# Designing a minibinder against the SynChlorMet cassette protein ScmD

The starting design is a helical minibinder of 93 residues that lays helix 3 across the bacterial protein ScmD, with helices 2 and 4 also reaching the surface.

Target: MIVMTTNGENIANPQLKPLANTLIVLREDYDDWAILFNPDDGQSFVLNPVSVFIWKRLDGKHTASDMVSEIRNRFLEVPEHAEASVRVFMEALIDRGYAGCEVL

Starting design: SNKEARLEVVRELKKYFQEERKKQGKDGEEYDKVEERLDFLLDLIENPEEDNEEFWNRVLGLFEGYAVEVAWYVDEPEVATEFIKRFRKVIKN

Predicted structure:
């Protein structure tokens, strides 16, 4: 069972390993961006290529630090505070119920 | 009005991005595209296609994605958090 949680201090938790909600559909039919689409209510969230890469690794096994390590190997011009940016992105998804952390 | 409050937040994000790109010397098509996306969002809010929950949730999703993108390009993660919080308040009241 996946429980979606929101906690302002826990989004800074370096050990969070979010899991993507399987109801959410990734659509990559666009030029240099994509969307996450919730078919139950029509909500969407816009993704750039780095965010798509992150989305595909929300498998409950990767922390923000793990993802930043992979991002630095794959993308150029990664900002100095990339880990904090990845956590902000993860928080935005968790707040929408598009991702969460398994607590069982 | 709710429309004016929503436009104000988007305009502030655009202005912030413009000022930061100038300060940081970030010239290039990828940054121009961010401004174009924010202008598209301003047009959606100015001339809304509908006035229902689904439409405004779509607008919210666009804004949140663009705020994260701006914060990434200017390397200021907390900006996304601040702007998303502000926009949620004006879109879901």
């Amino acid at each position: 069972m996946i429980v979606m949680t929101t906690n302002g201090e826990n989004i800074a938790n370096p050990q969070l390993k979010p899991l993507a909600n399987t109801l959410i559909v990734l659509r990559e039919d666009y030029d240099d961006w994509a969307i996450l689409f919730n078919p139950d209510d029509g909500q969407s969230f816009v993704l750039n290529p780095v965010s798509v890469f992150i989305w595909k690794r929300l498998d409950g096994k990767h922390t923000a630090s793990d993802m930043v390590s992979e991002i630095r190997n794959r993308f150029l011009e990664v900002p100095e505070h990339a880990e904090a940016s990845v956590r902000v992105f993860m928080e935005a998804l968790i707040d929408r119920g598009y991702a969460g952390c398994e607590v069982l | 009005s709710n429309k004016e409050a929503r436009l104000e937040v988007v305009r502030e994000l655009k202005k912030y991005f413009q000022e930061e790109r100038k300060k940081q010397g970030k010239d290039g098509e990828e940054y121009d595209k961010v401004e174009e996306r924010l202008d598209f969002l301003l047009d959606l809010i100015e001339n809304p296609e509908e006035d229902n929950e689904e439409f405004w949730n779509r607008v919210l999703g666009l804004f949140e994605g663009y705020a994260v993108e701006v914060a990434w390009y200017v390397d200021e993660p907390e900006v996304a958090t601040e702007f998303i919080k502000r926009f949620r308040k004006v879109i879901k009241n």

On binder helix 3, W72 nestles among target V50, I71, V78, P79, A82 and S85, while binder L62, E64 and V68 meet target V46, F45 and F89, respectively. Salt bridges join binder K33 and R37 to target D32, binder E64 to target R96, and binder R88 to target D95.

All structures and binding changes here come from computer prediction, with nothing measured experimentally. Each candidate makes one replacement in the template, the best binder design so far, and is compared with it.

1. What does N57Q do in helix 3? Predicted binding is about the same, and the template stays. Both amides rest against target Q43, so the extra length appears to add little.

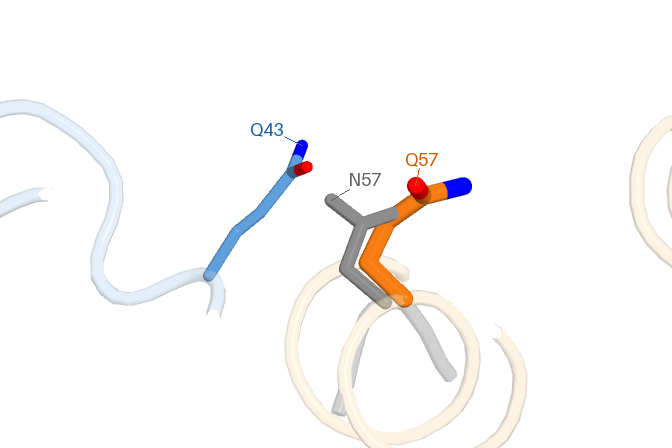
N57Q beside target Q43, with the old side chain gray, the new one orange and target residues blue. These views use one predicted model apiece and draw its polar contacts as dashes; the text counts only contacts that most of the models share.

2. How does G61W, also in helix 3, fare? It is disfavored by the calculation. Glycine lightly brushes target S44, F45, V46 and R96, whereas tryptophan presses against target Q43, R96 and Y98. Its bulk may wedge the surfaces apart, since binder N57 leaves target Q43, binder E64 leaves target F45, and binder R88 loses its salt bridge.

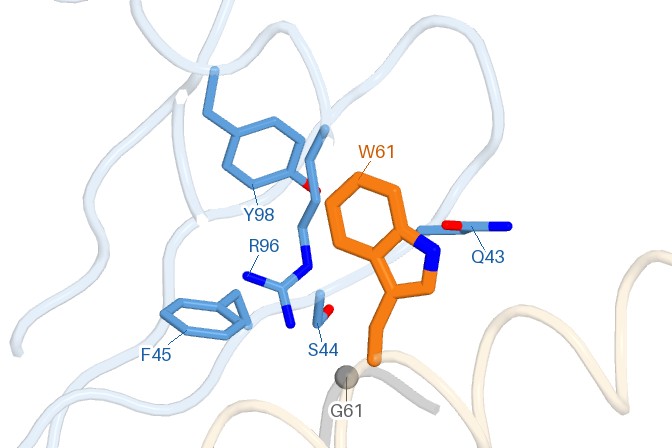
G61W with target Q43, S44, F45, R96 and Y98.

3. What follows from Y16F in helix 1? Predicted binding is much stronger, and this candidate becomes the template. Neither ring has a lasting target contact, so removing the hydroxyl probably acts through the binder's own packing. Binder G61 gains a backbone-to-backbone hydrogen bond with target V46, binder V68 reaches target F45, and the backbone of binder A71 bonds to target S85. This close seating of helix 3 seems to outweigh losing the salt bridge of binder K33 and the hold of binder D75 on target P79 and the E80 backbone.

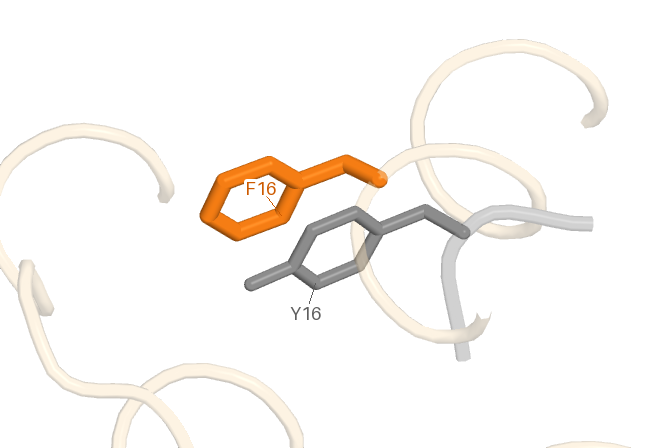
Y16F, with no target residue near enough to draw.

4. And the opposite exchange next door, F17Y? This candidate is expected to be a stronger binder, so the template now carries Y16F and F17Y. Neither residue steadily touches the target, and the contacts do not explain the gain.

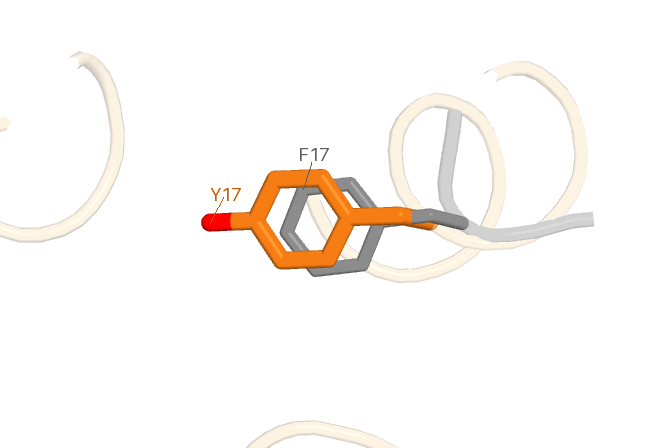
F17Y, with no target residue within drawing range.

5. What happens with L60K in helix 3? The calculation strongly disfavors it. Leucine only grazes target R96, and with lysine the binder cannot be placed reliably. A positive charge near that arginine, or lost hydrophobic packing within the binder, could be responsible.

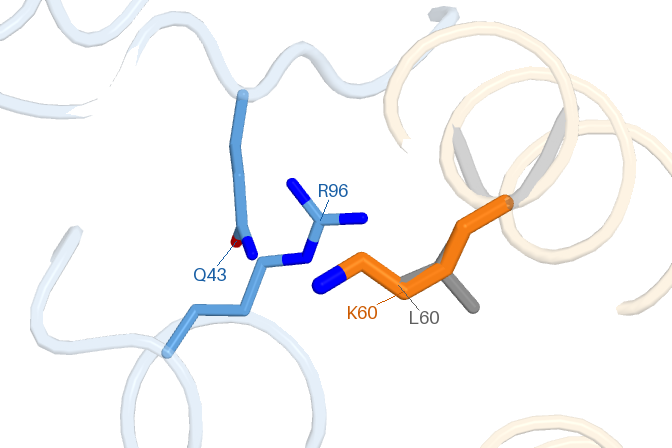
L60K laid onto the template's pose, near target Q43 and R96.

6. How does E78N in helix 4 compare? Predicted binding is much weaker. Glutamate skims target A84 and V88, while asparagine keeps no stable contact. Peripheral interactions form, including the salt bridge from binder K33 to target D32, but helix 3 loses its close seating.

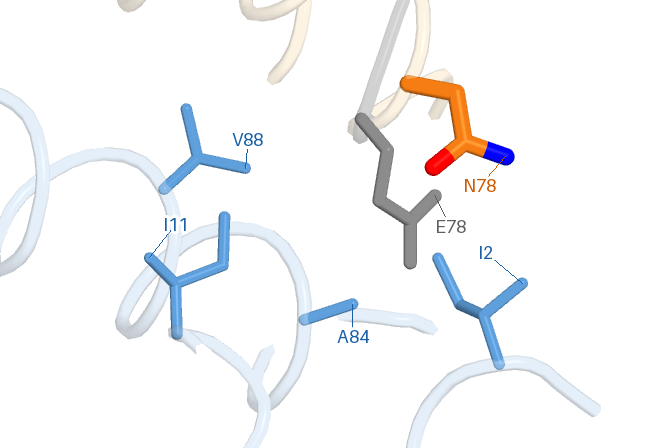
E78N with target I2, I11, A84 and V88.

7. What comes of Y66F in helix 3? A much weaker binder is expected. The ring still lies against target W33 and adds target V46, yet the close seating is lost. The tyrosine hydroxyl may help position the helix, although no target hydrogen bond accounts for this.

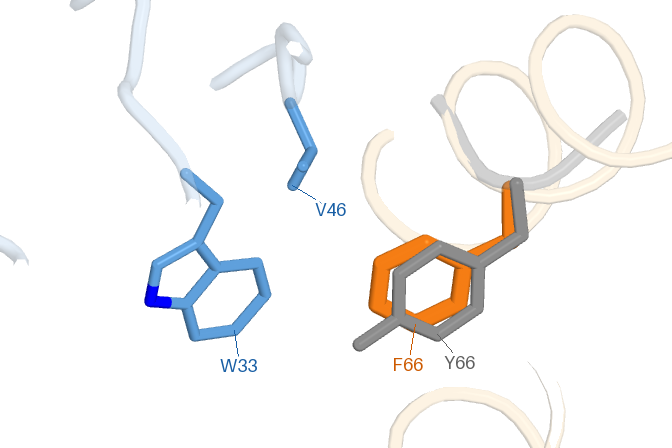
Y66F beside target W33 and V46.

8. Does V68E in helix 3 change the prediction? Yes, it is heavily disfavored. Valine sits against target F45 and F89, whereas glutamate leaves no dependable bound arrangement. Burying a charge against these aromatic rings is probably too costly.

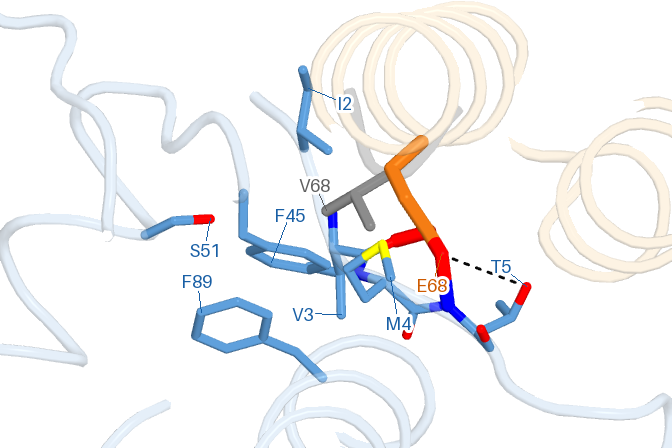
V68E among target residues including F45, S51 and F89.

9. What about E78S in helix 4? Predicted binding is essentially unchanged, and the template keeps glutamate. Serine just reaches target V88, and binder K85 gains a salt bridge with target E91. Since serine also removes the charge, charge loss alone cannot explain the result for E78N.

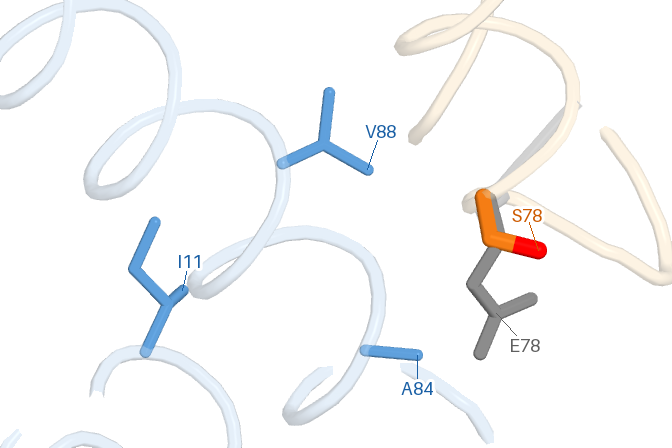
E78S with target I11, A84 and V88.

10. How is I84R in helix 4 judged? It is strongly disfavored by the calculation. Arginine meets target A92 more fully than isoleucine does, but binder E64 and V68 come off target F45, and binder A71 loses its bond to target S85. A charged group may fit poorly beside this nonpolar patch.

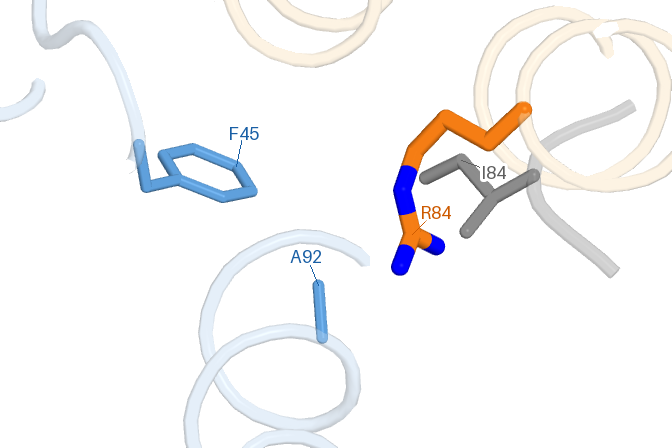
I84R near target F45 and A92.

11. What is the effect of V68L in helix 3? Predicted binding is weaker. Leucine keeps target F45 and F89 and adds V88, but binder A71 no longer rests on target V88, and binder R88 loses its hydrogen bond to the backbone of target A92. The site seems to suit a side chain that is compact as well as nonpolar.

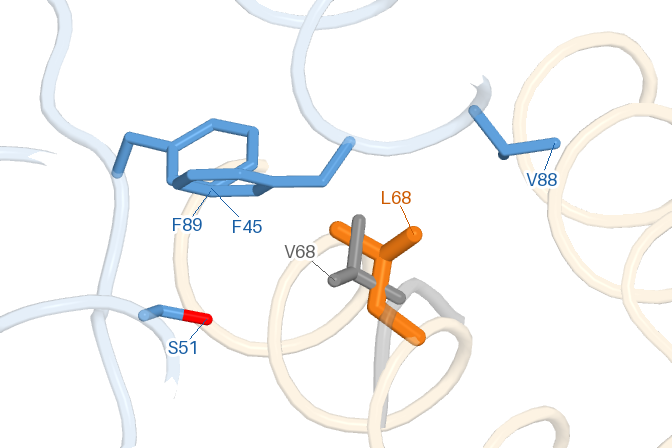
V68L with target F45, S51, V88 and F89.

12. Where does I84M in helix 4 lead? The calculation shows no clear preference, so the template stands. Methionine makes fuller contact with target A92, while binder R88 loses its bond to that residue's backbone. Tolerance of this long, neutral side chain suggests that charge contributes to the result for I84R.

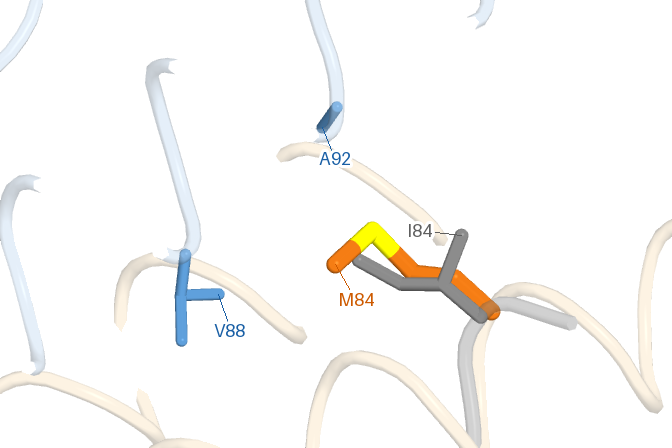
I84M beside target V88 and A92.

13. What does A80R bring to helix 4? The candidate is expected to be a far weaker binder. Alanine lightly touches target V88, and with arginine the binder's placement becomes uncertain. There is probably little room here for a large, charged residue.

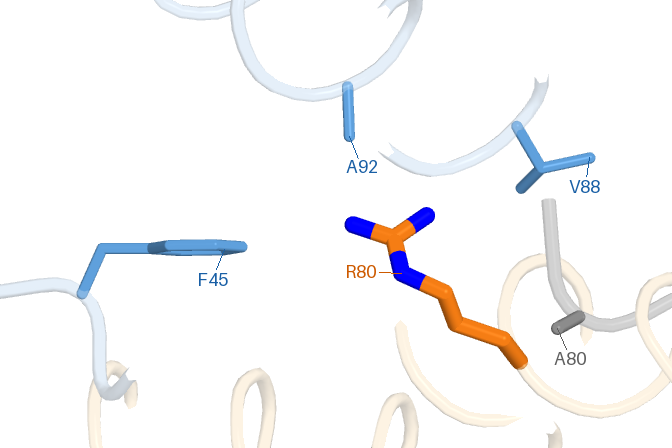
A80R with target F45, V88 and A92.

14. How does R88K in helix 4 turn out? Predicted binding is far weaker. Arginine, though near the like charge of target R96, forms a salt bridge with target D95 and bonds to the backbone of target A92. Lysine scarcely reaches D95, and helix 3 loses its close seating. Arginine's reach and branched hydrogen-bonding tip appear to matter beyond its charge.

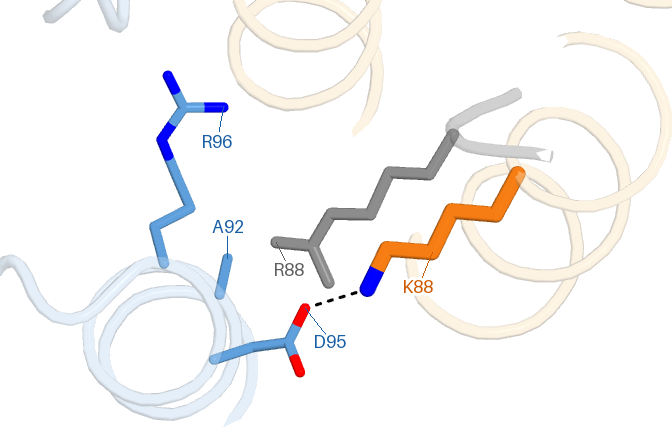
R88K with target A92, D95 and R96.

15. What results from Y66N in helix 3? The calculation disfavors it sharply. Asparagine gives up the ring's packing against target W33 and only brushes target V46. The binder shifts, bringing its E69 against target N48 and undoing the close seating. Taken with Y66F, this suggests that both ring and hydroxyl matter.

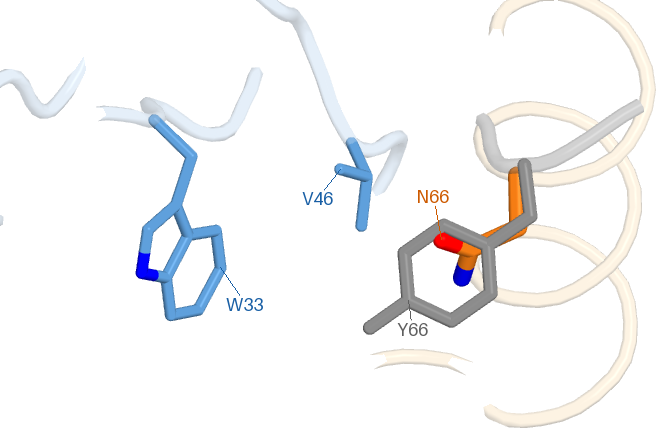
Y66N beside target W33 and V46.

16. And R88E in helix 4? A much weaker binder is expected. Glutamate keeps none of arginine's links to target A92 and D95, and the close seating disappears. Repulsion from target D95 plausibly compounds the loss.

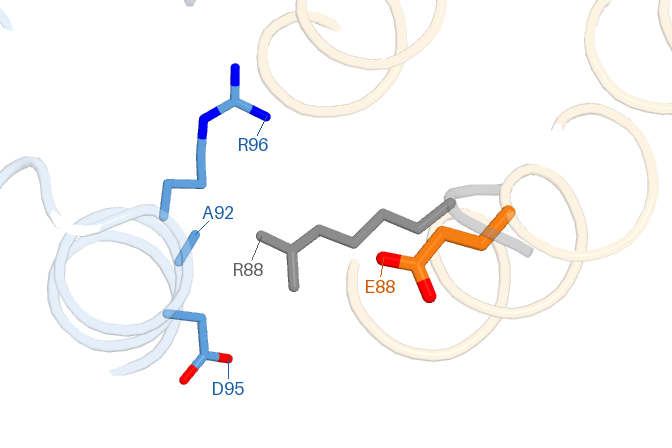
R88E near target A92, D95 and R96.

17. What does D75N do in the loop after helix 3? Predicted binding becomes much weaker. Aspartate makes only glancing contact with target H81, while asparagine lies against target P79, E80 and H81 and bonds to the backbone of E80 and H81. Helix 3 loses its close seating, perhaps drawn away by this grip at the edge.

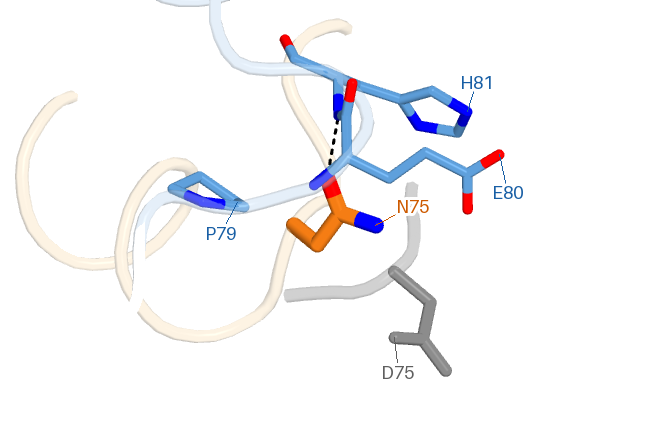
D75N with target P79, E80 and H81, the old binder laid onto the new pose.

18. Does L62M in helix 3 make a difference? Predicted binding holds about level, and leucine stays. Both side chains cover target V46, which appears to accept either nonpolar shape.

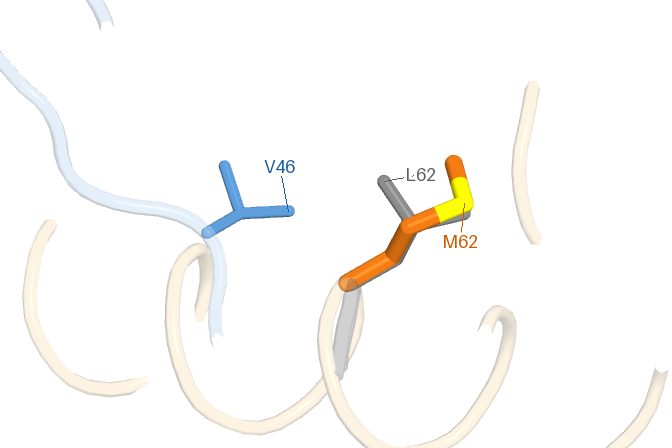
L62M beside target V46.

19. How does T81Q in helix 4 fare? It is strongly disfavored by the calculation. Threonine only skims target V88 and E91, whereas glutamine packs against the former and hydrogen-bonds to the latter. The close seating of helix 3 is lost, however, which likely outweighs these local gains.

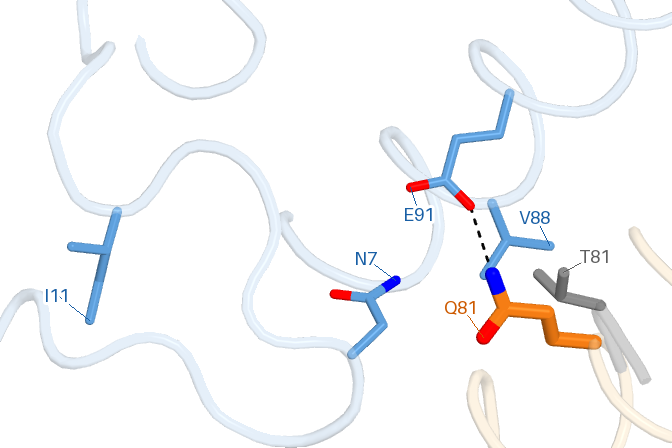
T81Q with target N7, I11, V88 and E91.

The best design overall is candidate 4, which carries Y16F and F17Y. Its interface is modelled with confidence, and its predicted binding is much stronger than that of the starting design.

Final design: SNKEARLEVVRELKKFYQEERKKQGKDGEEYDKVEERLDFLLDLIENPEEDNEEFWNRVLGLFEGYAVEVAWYVDEPEVATEFIKRFRKVIKN

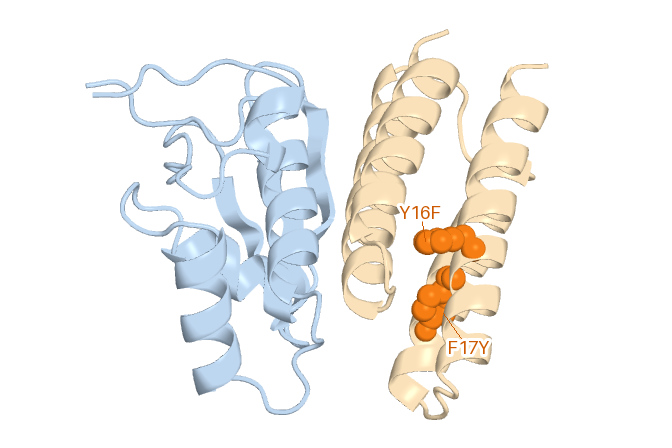
The final complex, with the target pale blue, the binder pale orange and the side chains from Y16F and F17Y as orange spheres.

Against ScmD, the predictions favor a closely seated helix 3, with the backbone of binder G61 and A71 bonded to target V46 and S85. They prefer glycine to tryptophan at binder position 61, a compact valine at 68 against target F45 and F89, and tyrosine at 66 against target W33. Leucine or methionine serves at 62. Binder W72 fills the pocket around target V50 and I71, and binder E64 pairs with target R96, although neither is tested by replacement. Arginine is preferred at binder position 88, facing target A92 and D95. Away from the interface, binder F16 and Y17 are favored, presumably as indirect support.

The predictions argue against introducing charge at binder positions 60, 68, 80 and 84, and against asparagine at 75 or 78 and glutamine at 81. Added contacts around the rim consistently fail to improve predicted binding when helix 3 loses its close seating.